# Residue replacements in a nanobody against a DUF2141 protein

The target is a DUF2141 domain-containing protein from Sphingomonadales.

Target sequence: MAFEHLLPLATSIFLAAAAPGTTLDLPISNARNTKGVFHICVTAAERQFPDCSKDPAAIKRTVAATTRSVRIGGIPAGRYAVTLFHDENNNQRLDTMLGIPREGFGFSRNPAVRFGAPKFRQVEFQLVPGNNSQPIHLQYLL

Starting nanobody, numbered sequentially along the chain: QVQLVESGGGLVQVGGSLRLSCVVSGSDFDGLSLGWYRQAPGKRREMVADIVLGIARNYAGSVKGRFTISRDNAKKTSYLQMNNVKPEDTGVYYCRLVYRGTYWGQGTQVTVSS

Computed backbone of the complex, before any changes:
């Protein structure tokens, strides 16, 4: 019985039509400890930013807080923002005291955060074909 | 100058649903931390749900899976969708915003009846 014929590959045409891939390195610094995990979101959705949960195309990663850099390949070229928060007790929350974050967070281009998340235009950066790097410096308000 | 106005409270039967709204005026809205708290008679005000810096959503264990916090930046409005309500959900619900300080609404009463 049959058998796998390889698909005739019109599918190779889709590969050639895909936007050129990019690789993004995210060096992570200024973590005050290595407990728990980092939750990372890479998003092109300006209207949903900073809310990663409302962007179904967002690239999400959870990595141990011992991680010094995250490498993400295969990202279409374009304009992106990165959000990160340090979940020290691995409860999938950004813990607060009286509404003020008591765990660390970061955004691409590392703006100072005072009263709320920056606008997308303040943190957006371009991913170009090949290797890209966007250092993330964790900030702690408490 | 900053004002928070809750609405949508009222009487709801056990197992029912209710949607609370909080309209914010007098400040920016996008990206700010906002939340919903509640106070039952004779109890301390407790966190129900919040959105911290717009990047993380948190829920009290007692409401997880039943309540959903959301926001509409164009309307400067925070929502709390309350599903499958229980008698212990009865109380005054307060909206909170963190912007150069902490701001509270006046509260909206939710009463869950059998």
């Amino acid at each position: 019985m049959a058998f796998e014929h390889l698909l005739p590959l019109a599918t190779s045409i889709f590969l050639a039509a895909a936007a050129p891939g990019t690789t993004l390195d995210l060096p992570i610094s200024n973590a005050r400890n290595t407990k728990g995990v980092f939750h990372i979101c890479v998003t092109a959705a300006e209207r949903q930013f900073p809310d990663c949960s409302k962007d179904p195309a967002a690239i999400k990663r959870t990595v141990a807080a011992t991680t010094r850099s995250v490498r993400i390949g295969g990202i279409p070229a374009g304009r992106y923002a990165v959000t990160l928060f340090h979940d020290e007790n691995n409860n999938q929350r950004l813990d607060t005291m009286l509404g003020i974050p008591r765990e660390g967070f970061g955004f691409s281009r590392n703006p100072a955060v005072r009263f709320g998340a920056p606008k997308f235009r303040q943190v957006e950066f371009q991913l170009v074909p090949g290797n890209n790097s966007q250092p993330i410096h964790l900030q702690y308000l408490l | 100058q900053v004002q928070l106005v809750e609405s949508g409270g009222g009487l709801v039967q056990v197992g029912g649903s209710l949607r609370l709204s909080c309209v914010v005026s007098g400040s920016d809205f996008d990206g700010l931390s906002l939340g919903w708290y509640r106070q039952a008679p004779g109890k301390r005000r407790e966190m129900v749900a919040d959105i911290v810096l717009g990047i993380a959503r948190n829920y009290a264990g007692s409401v997880k899976g039943r309540f959903t916090i959301s926001r509409d930046n164009a309307k400067k409005t925070s929502y709390l969708q309350m599903n499958n309500v229980k008698p212990e959900d009865t109380g005054v619900y307060y909206c909170r915003l963190v912007y150069r300080g902490t701001y509270w609404g006046q509260g909206t009463q939710v009463t869950v009846s059998s």

All structures and binding effects here are predicted by computation, and none is measured experimentally.

## Round 1: Val52 to Pro and Tyr99 to Leu

Changing the nanobody's Val52 to Pro in CDR2 and Tyr99 to Leu in CDR3 leaves computed binding about the same. Proline keeps valine's contacts with target Leu94 and Thr96 but loses target Pro101, while either residue at 99 only grazes target Phe115. The starting nanobody remains the working design.

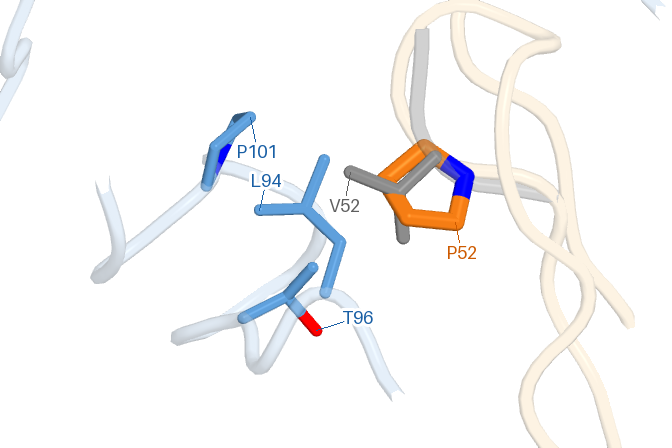
Val52 to Pro beside target Leu94, Thr96 and Pro101, with the old side chain gray, the new one orange and target residues blue. These views use one predicted model apiece and draw its polar contacts as dashes; some don't hold up in repeat predictions, and the text doesn't count them.

## Round 2: Asn58 to Trp

Asn58 to Trp in CDR2 is expected to reduce affinity greatly. The asparagine rests against target Arg93 and hydrogen-bonds to the backbone of target Leu94. With tryptophan, no reliable complex is predicted, which suggests that a bulky ring cannot stand in for this compact amide. Asn58 stays.

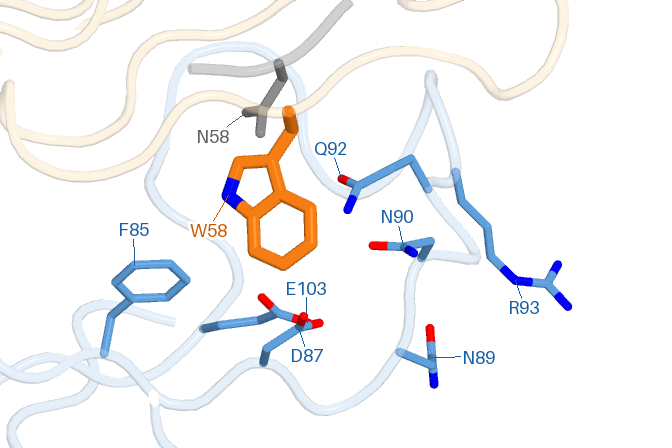
Asn58 to Trp with target Phe85, Gln92 and Arg93.

## Round 3: Asp50 to Glu and Tyr59 to Leu

With Asp50 to Glu and Tyr59 to Leu, both in CDR2, computed binding goes up sharply. Aspartate hardly reaches target Thr96, whereas glutamate, one methylene longer, lies against it and forms a hydrogen bond. Nanobody residue 59 bonds to target Arg93 through its backbone in both versions. The added reach is a plausible cause, although the two effects are not separated. Both replacements enter the working design.

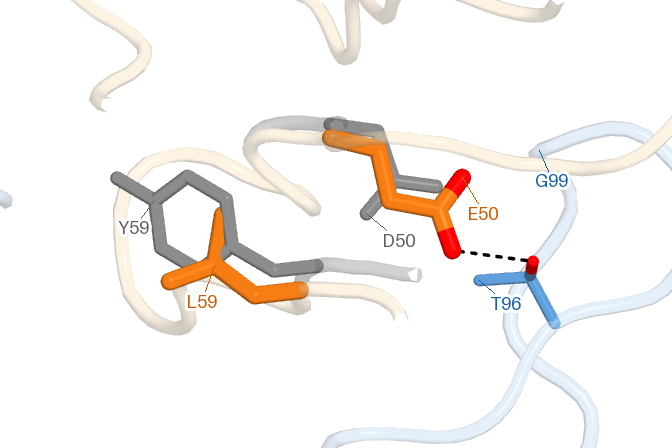
Asp50 to Glu and Tyr59 to Leu with target Thr96 and Gly99.

## Round 4: Glu50 to Asp and Val52 to Pro

Combining Glu50 to Asp with Val52 to Pro is expected to reduce affinity. Aspartate keeps the hydrogen bond to target Thr96 here but gives up the packing, and proline again loses target Pro101. Looser contact across this target loop may explain the decline. Neither replacement is kept.

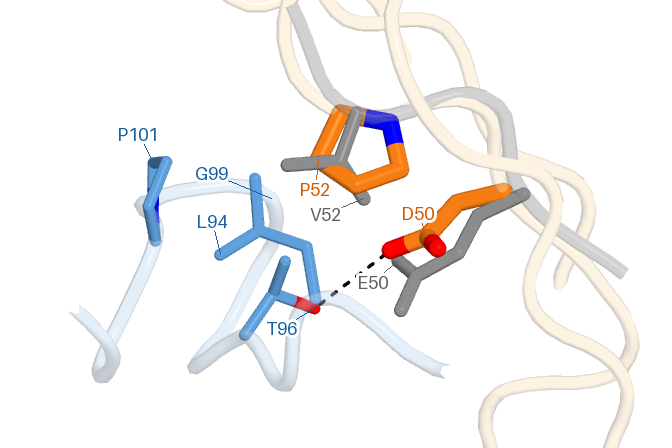
Val52 to Pro and Glu50 to Asp near target Leu94, Thr96 and Pro101.

## Round 5: Ala56 to Leu and Thr102 to Leu

Computed binding goes down steeply with Ala56 to Leu in CDR2 and Thr102 to Leu in CDR3.

Alanine sits against target Phe85 and Leu94. Leucine adds target Arg93, but the nanobody's neighbouring Ile55 loses target Thr83 and Leu94, as though displaced by the extra bulk. Nanobody residue 102 only brushes the target before and after. The pair is discarded.

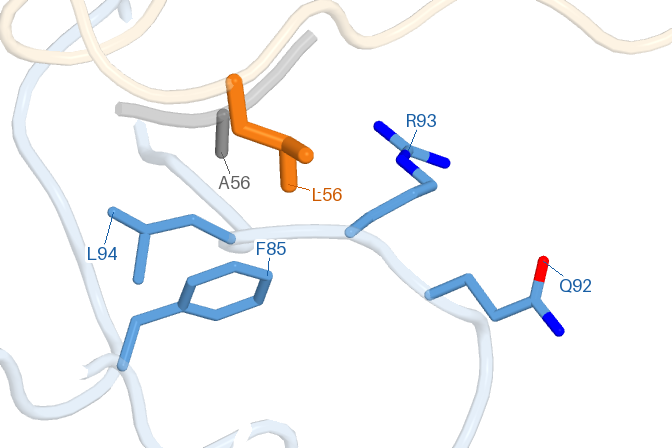
Ala56 to Leu with target Phe85, Arg93 and Leu94.

## Round 6: Gly31 to Met, Ile55 to Leu and Thr102 to Leu

Together, Gly31 to Met in CDR1, Ile55 to Leu in CDR2 and Thr102 to Leu are expected to enhance affinity. Leu55 loses target Pro50 but keeps the largely hydrophobic target patch of Thr83, Phe85, Leu94 and Phe107. Leu102 now meets target Ile100. The backbone hydrogen bond to target Ala117 passes from nanobody residue 31 to Asp30, and nanobody Leu32 gains target Gly116 and Leu141. No single replacement can take the credit, and all three are carried forward.

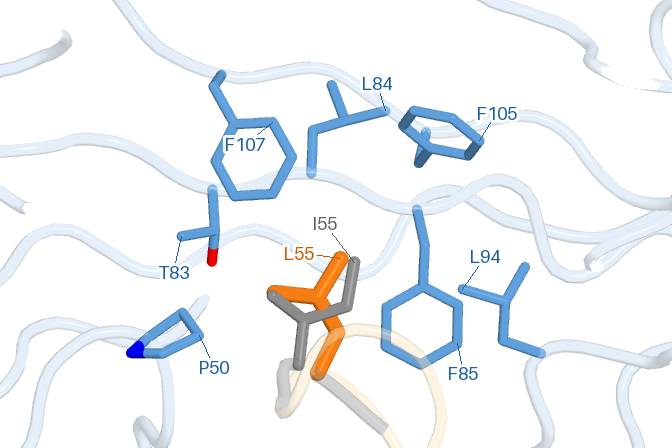
Ile55 to Leu among target Pro50, Thr83, Phe85, Leu94 and Phe107.

## Round 7: Glu50 to Asp, Val52 to Phe and Val98 to Ile

After Glu50 to Asp, Val52 to Phe and the CDR3 replacement Val98 to Ile, computed binding goes down by a wide margin. Phenylalanine reaches target Phe105 and Leu141, and isoleucine adds target Ile100. However, nanobody positions 50 and 52 both lose their hold on target Thr96, and the backbone bond to target Ala117 disappears. The new hydrophobic contacts apparently fail to repay these losses, and the working design stands.

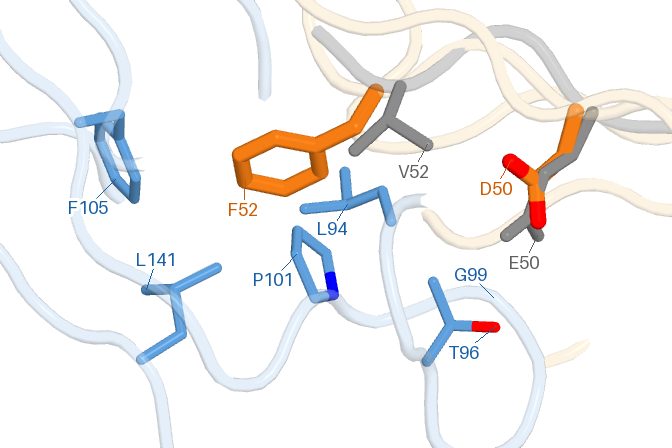
Val52 to Phe and Glu50 to Asp with target Thr96, Pro101, Phe105 and Leu141.

## Round 8: Leu55 to Ile

Leu55 to Ile alone has little effect on predicted affinity. Isoleucine covers the same patch and regains target Pro50, so either isomer appears to suit the site. This hints that the gain in round 6 owes more to the other two replacements. Leu55 is retained.

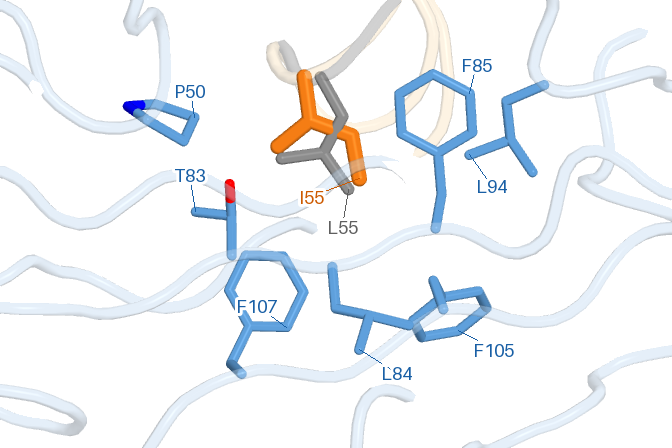
Leu55 to Ile among target Pro50, Phe85, Leu94 and Phe107.

## Round 9: Leu32 to Asn

With Leu32 to Asn in CDR1, computed binding holds roughly steady. Leucine contacts target Phe115, Gly116 and Leu141, while asparagine lies against target Pro50 and Ala117. The loop seems able to accommodate a polar residue by settling differently. The working design keeps leucine.

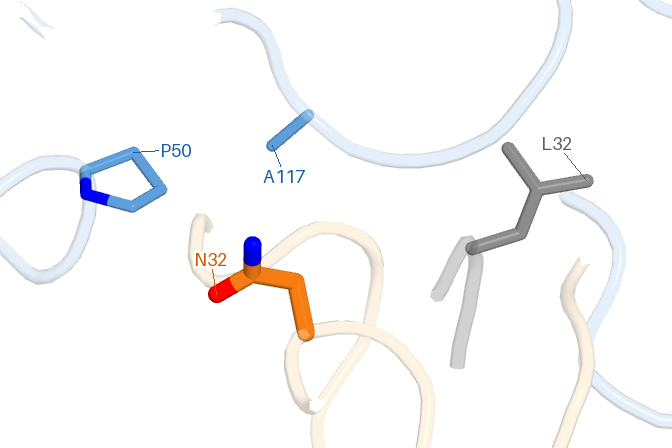
Leu32 to Asn near target Pro50 and Ala117, with the old nanobody overlaid on the new pose.

## Round 10: Val52 to Pro

Val52 to Pro, now made alone, is expected to enhance affinity. As before, proline holds target Leu94 and Thr96 and loses target Pro101, so the local contacts do not explain the gain. Elsewhere, nanobody Asp28 and Asn73 gain hydrogen bonds to target Lys119 and Arg47, respectively, and nanobody Leu53 regains target Gly116.

Proline restricts the backbone and may favor a useful CDR2 shape. Given rounds 1 and 4, any such benefit seems to depend on the accompanying residues. Pro52 joins the working design.

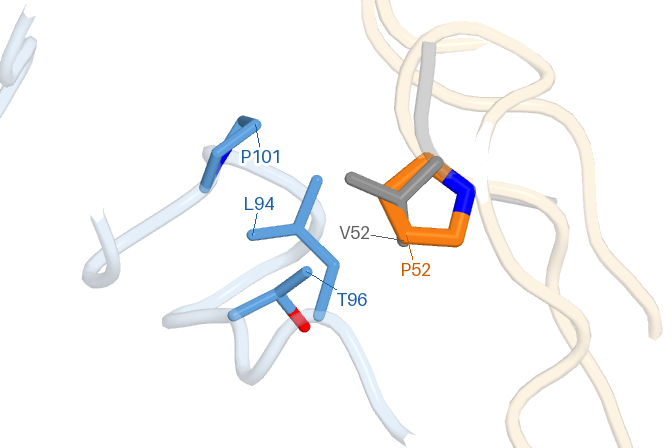
Val52 to Pro beside target Leu94, Thr96 and Pro101.

## Round 11: Leu32 to Phe and Leu55 to Ile

Pairing Leu32 to Phe with Leu55 to Ile sends computed binding down sharply. Phenylalanine only skims target Phe115, and nanobody Asp30 loses its backbone bond to target Ala117. Ile55 makes the same contacts as in round 8, where it is tolerated, so a disturbed CDR1 is the likelier cause. Both replacements are dropped.

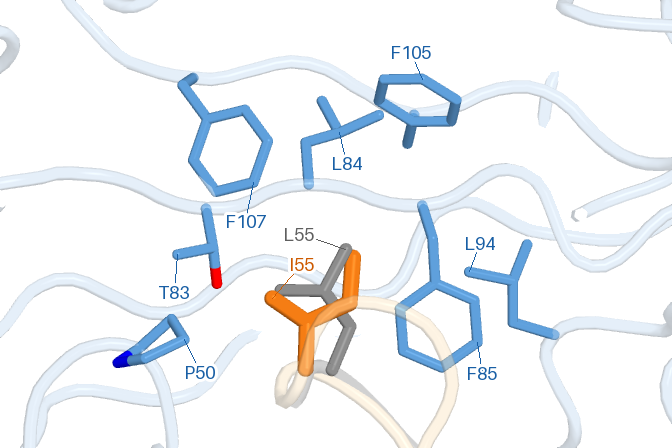
Leu55 to Ile with target Pro50, Thr83, Phe85 and Phe107.

## Round 12: Leu32 to Tyr and Leu55 to Ile

Leu32 to Tyr with Leu55 to Ile is expected to reduce affinity. Isoleucine still covers its patch, but tyrosine finds no lasting partner, and CDR1 loses its backbone bonds to target Ala117 and Lys119. New contacts from nanobody Tyr37 to target Leu98 and Gly99 may soften the loss. The working design is unchanged.

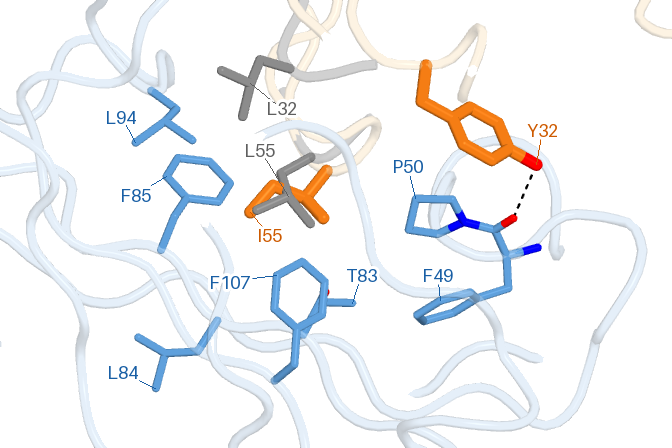
Leu55 to Ile and Leu32 to Tyr with target Phe49, Pro50, Phe85 and Phe107.

## Round 13: Ser33 to Asp, Asn58 to Glu and Leu59 to Gln

When Ser33 to Asp in CDR1 accompanies Asn58 to Glu and Leu59 to Gln, computed binding goes down severely. The original residues contact target Gly99, Arg93 and Leu94, but the variant cannot be placed with confidence. Glutamate lacks the amide donor with which asparagine can bond to a backbone carbonyl, offering one possible explanation. None of the three is adopted.

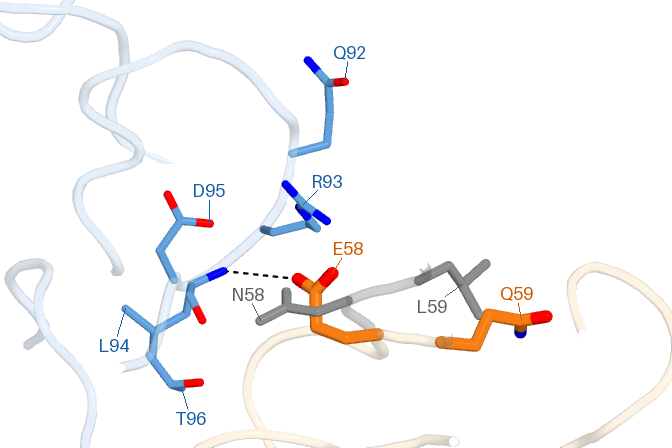
Asn58 to Glu and Leu59 to Gln along target Gln92 through Thr96.

## Round 14: Leu32 to Thr, Pro52 to Phe and Asn58 to Ser

The set of Leu32 to Thr, Pro52 to Phe and Asn58 to Ser is expected to reduce affinity greatly. It alters residues that meet target Phe115, Thr96 and Arg93, respectively, and yields no dependable pose. Serine may be too short to preserve asparagine's hydrogen bond, but the cause cannot be isolated. The set is rejected.

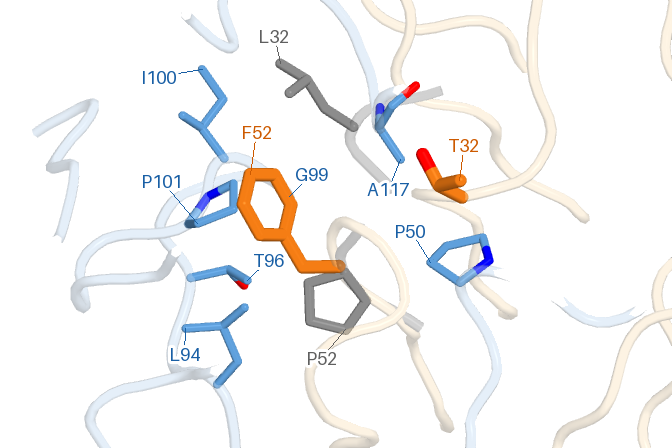
Leu32 to Thr and Pro52 to Phe, overlaid on the earlier design's pose, near target Leu94, Thr96 and Ala117.

## Round 15: Asp30 to Ile and Leu55 to Glu

With Asp30 to Ile in CDR1 and Leu55 to Glu, computed binding drops steeply. The new contacts are uncertain. The first replacement removes an acid beside target Lys119, and the second puts one where leucine meets target Phe85, Leu94 and Phe107. Burying a charge is generally costly, though either change could contribute. Neither is retained.

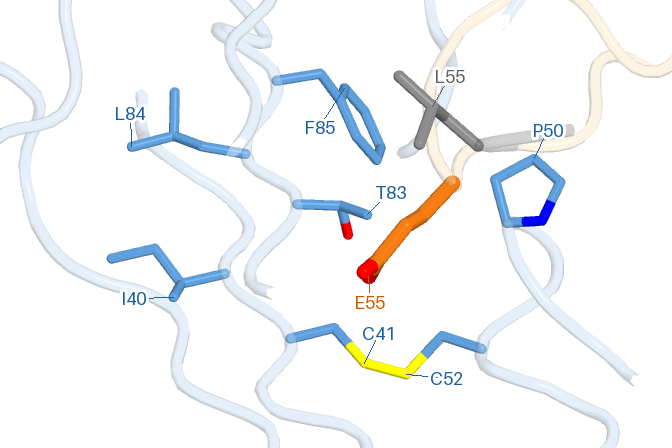
Leu55 to Glu, overlaid on the earlier design's pose, near target Pro50, Thr83 and Phe85.

## Round 16: Leu55 to Asp and Val98 to Thr

Leu55 to Asp and Val98 to Thr are expected to reduce affinity by a large amount. Both make a nonpolar contact residue polar, one at the hydrophobic patch and one against target Gly99, and no convincing complex emerges. Like round 15, this suggests that the patch disfavors acids, although neither acid is tested alone. Leu55 and Val98 stay.

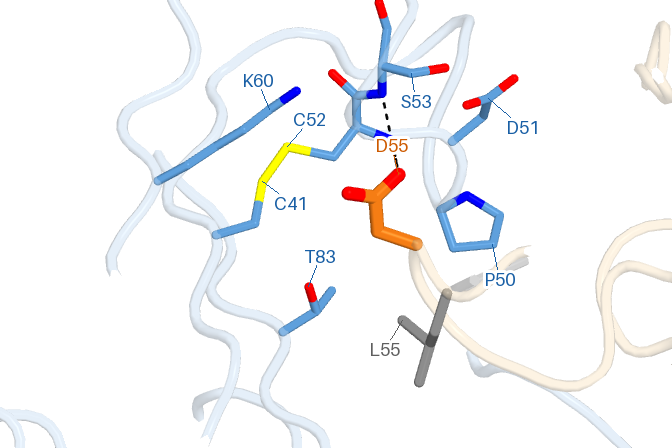
Leu55 to Asp with target Pro50, Asp51 and Thr83.

## Round 17: Leu53 to Trp and Asn58 to Tyr

Following Leu53 to Trp and Asn58 to Tyr in CDR2, computed binding goes down heavily. Leucine fits among target Pro101, Phe105, Gly116 and Ala117, where tryptophan may be too large, and tyrosine removes the amide that bonds to target Leu94. Without a trustworthy pose, both explanations remain tentative. The pair is set aside.

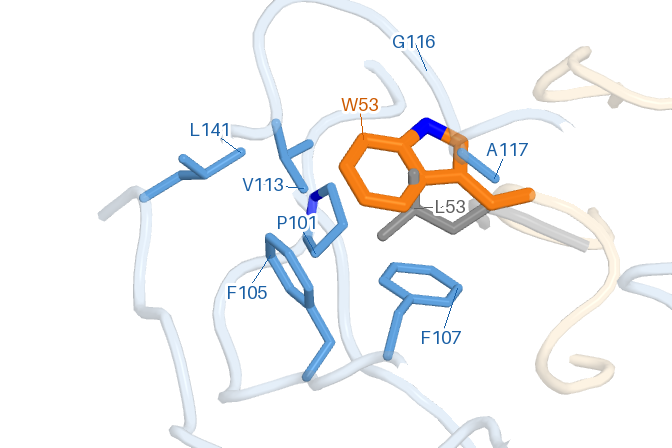
Leu53 to Trp among target Pro101, Phe105, Gly116 and Ala117.

## Round 18: Leu32 to Tyr, Leu59 to Tyr and Tyr99 to Leu

Leu32 to Tyr, Leu59 to Tyr and Tyr99 to Leu together leave predicted affinity essentially level. Tyr32 again lacks a stable contact, Tyr59 preserves the backbone bond to target Arg93, and Leu99 lightly brushes a wider area around target Phe115. Unlike in round 12, CDR1 finds substitute links that may compensate: Met31 bonds to target Ala117, and Asp30 forms a salt bridge with target Lys119. The replacements are not carried forward.

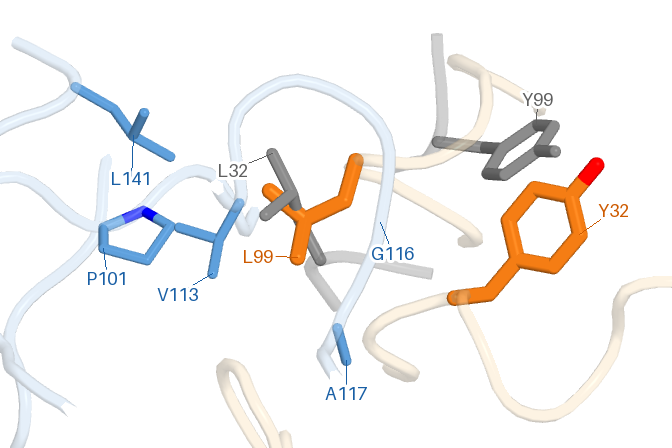
Leu32 to Tyr and Tyr99 to Leu near target Pro101, Gly116 and Leu141, with the old nanobody overlaid on the new pose.

## The resulting design and what the predictions favor

The best design is the one from round 10, with computed binding far above that of the start. It carries Gly31 to Met, Asp50 to Glu, Val52 to Pro, Ile55 to Leu, Tyr59 to Leu and Thr102 to Leu, and its interface is predicted with confidence.

Final sequence: QVQLVESGGGLVQVGGSLRLSCVVSGSDFDMLSLGWYRQAPGKRREMVAEIPLGLARNLAGSVKGRFTISRDNAKKTSYLQMNNVKPEDTGVYYCRLVYRGLYWGQGTQVTVSS

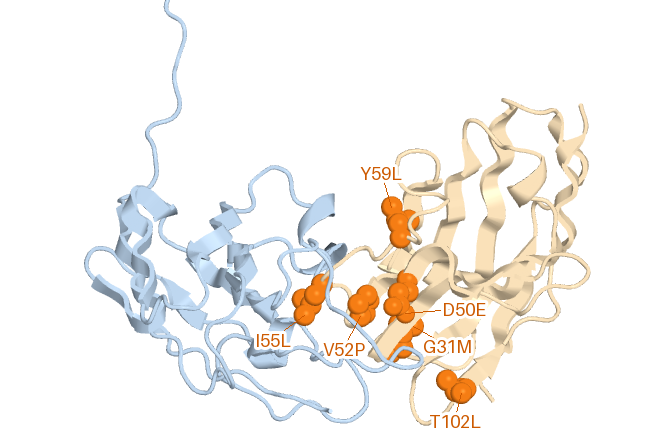
The whole final complex, with the target pale blue, the nanobody pale orange and side chains that differ from the start as orange spheres.

The predictions favor an interface carried mainly by CDR2. Nanobody position 55 suits leucine or isoleucine against target Phe85, Leu94 and Phe107, flanked in the nanobody by an aliphatic Leu53 and a small Ala56. Glutamate at 50 has the reach to both contact and hydrogen-bond target Thr96, and proline at 52 helps in the final sequence context. Nanobody Asn58 is best preserved, since every variant replacing it loses a reliable pose, although only tryptophan is tested alone. Position 59 bonds through its backbone and accommodates leucine or tyrosine.

In CDR1, keeping links to target Ala117 and Lys119 appears to matter more than having leucine at 32. The predictions disfavor acids at nanobody position 55, a return to aspartate at 50, and added bulk at 52, 53, 56 or 58, with the caution that most of this evidence comes from combined replacements.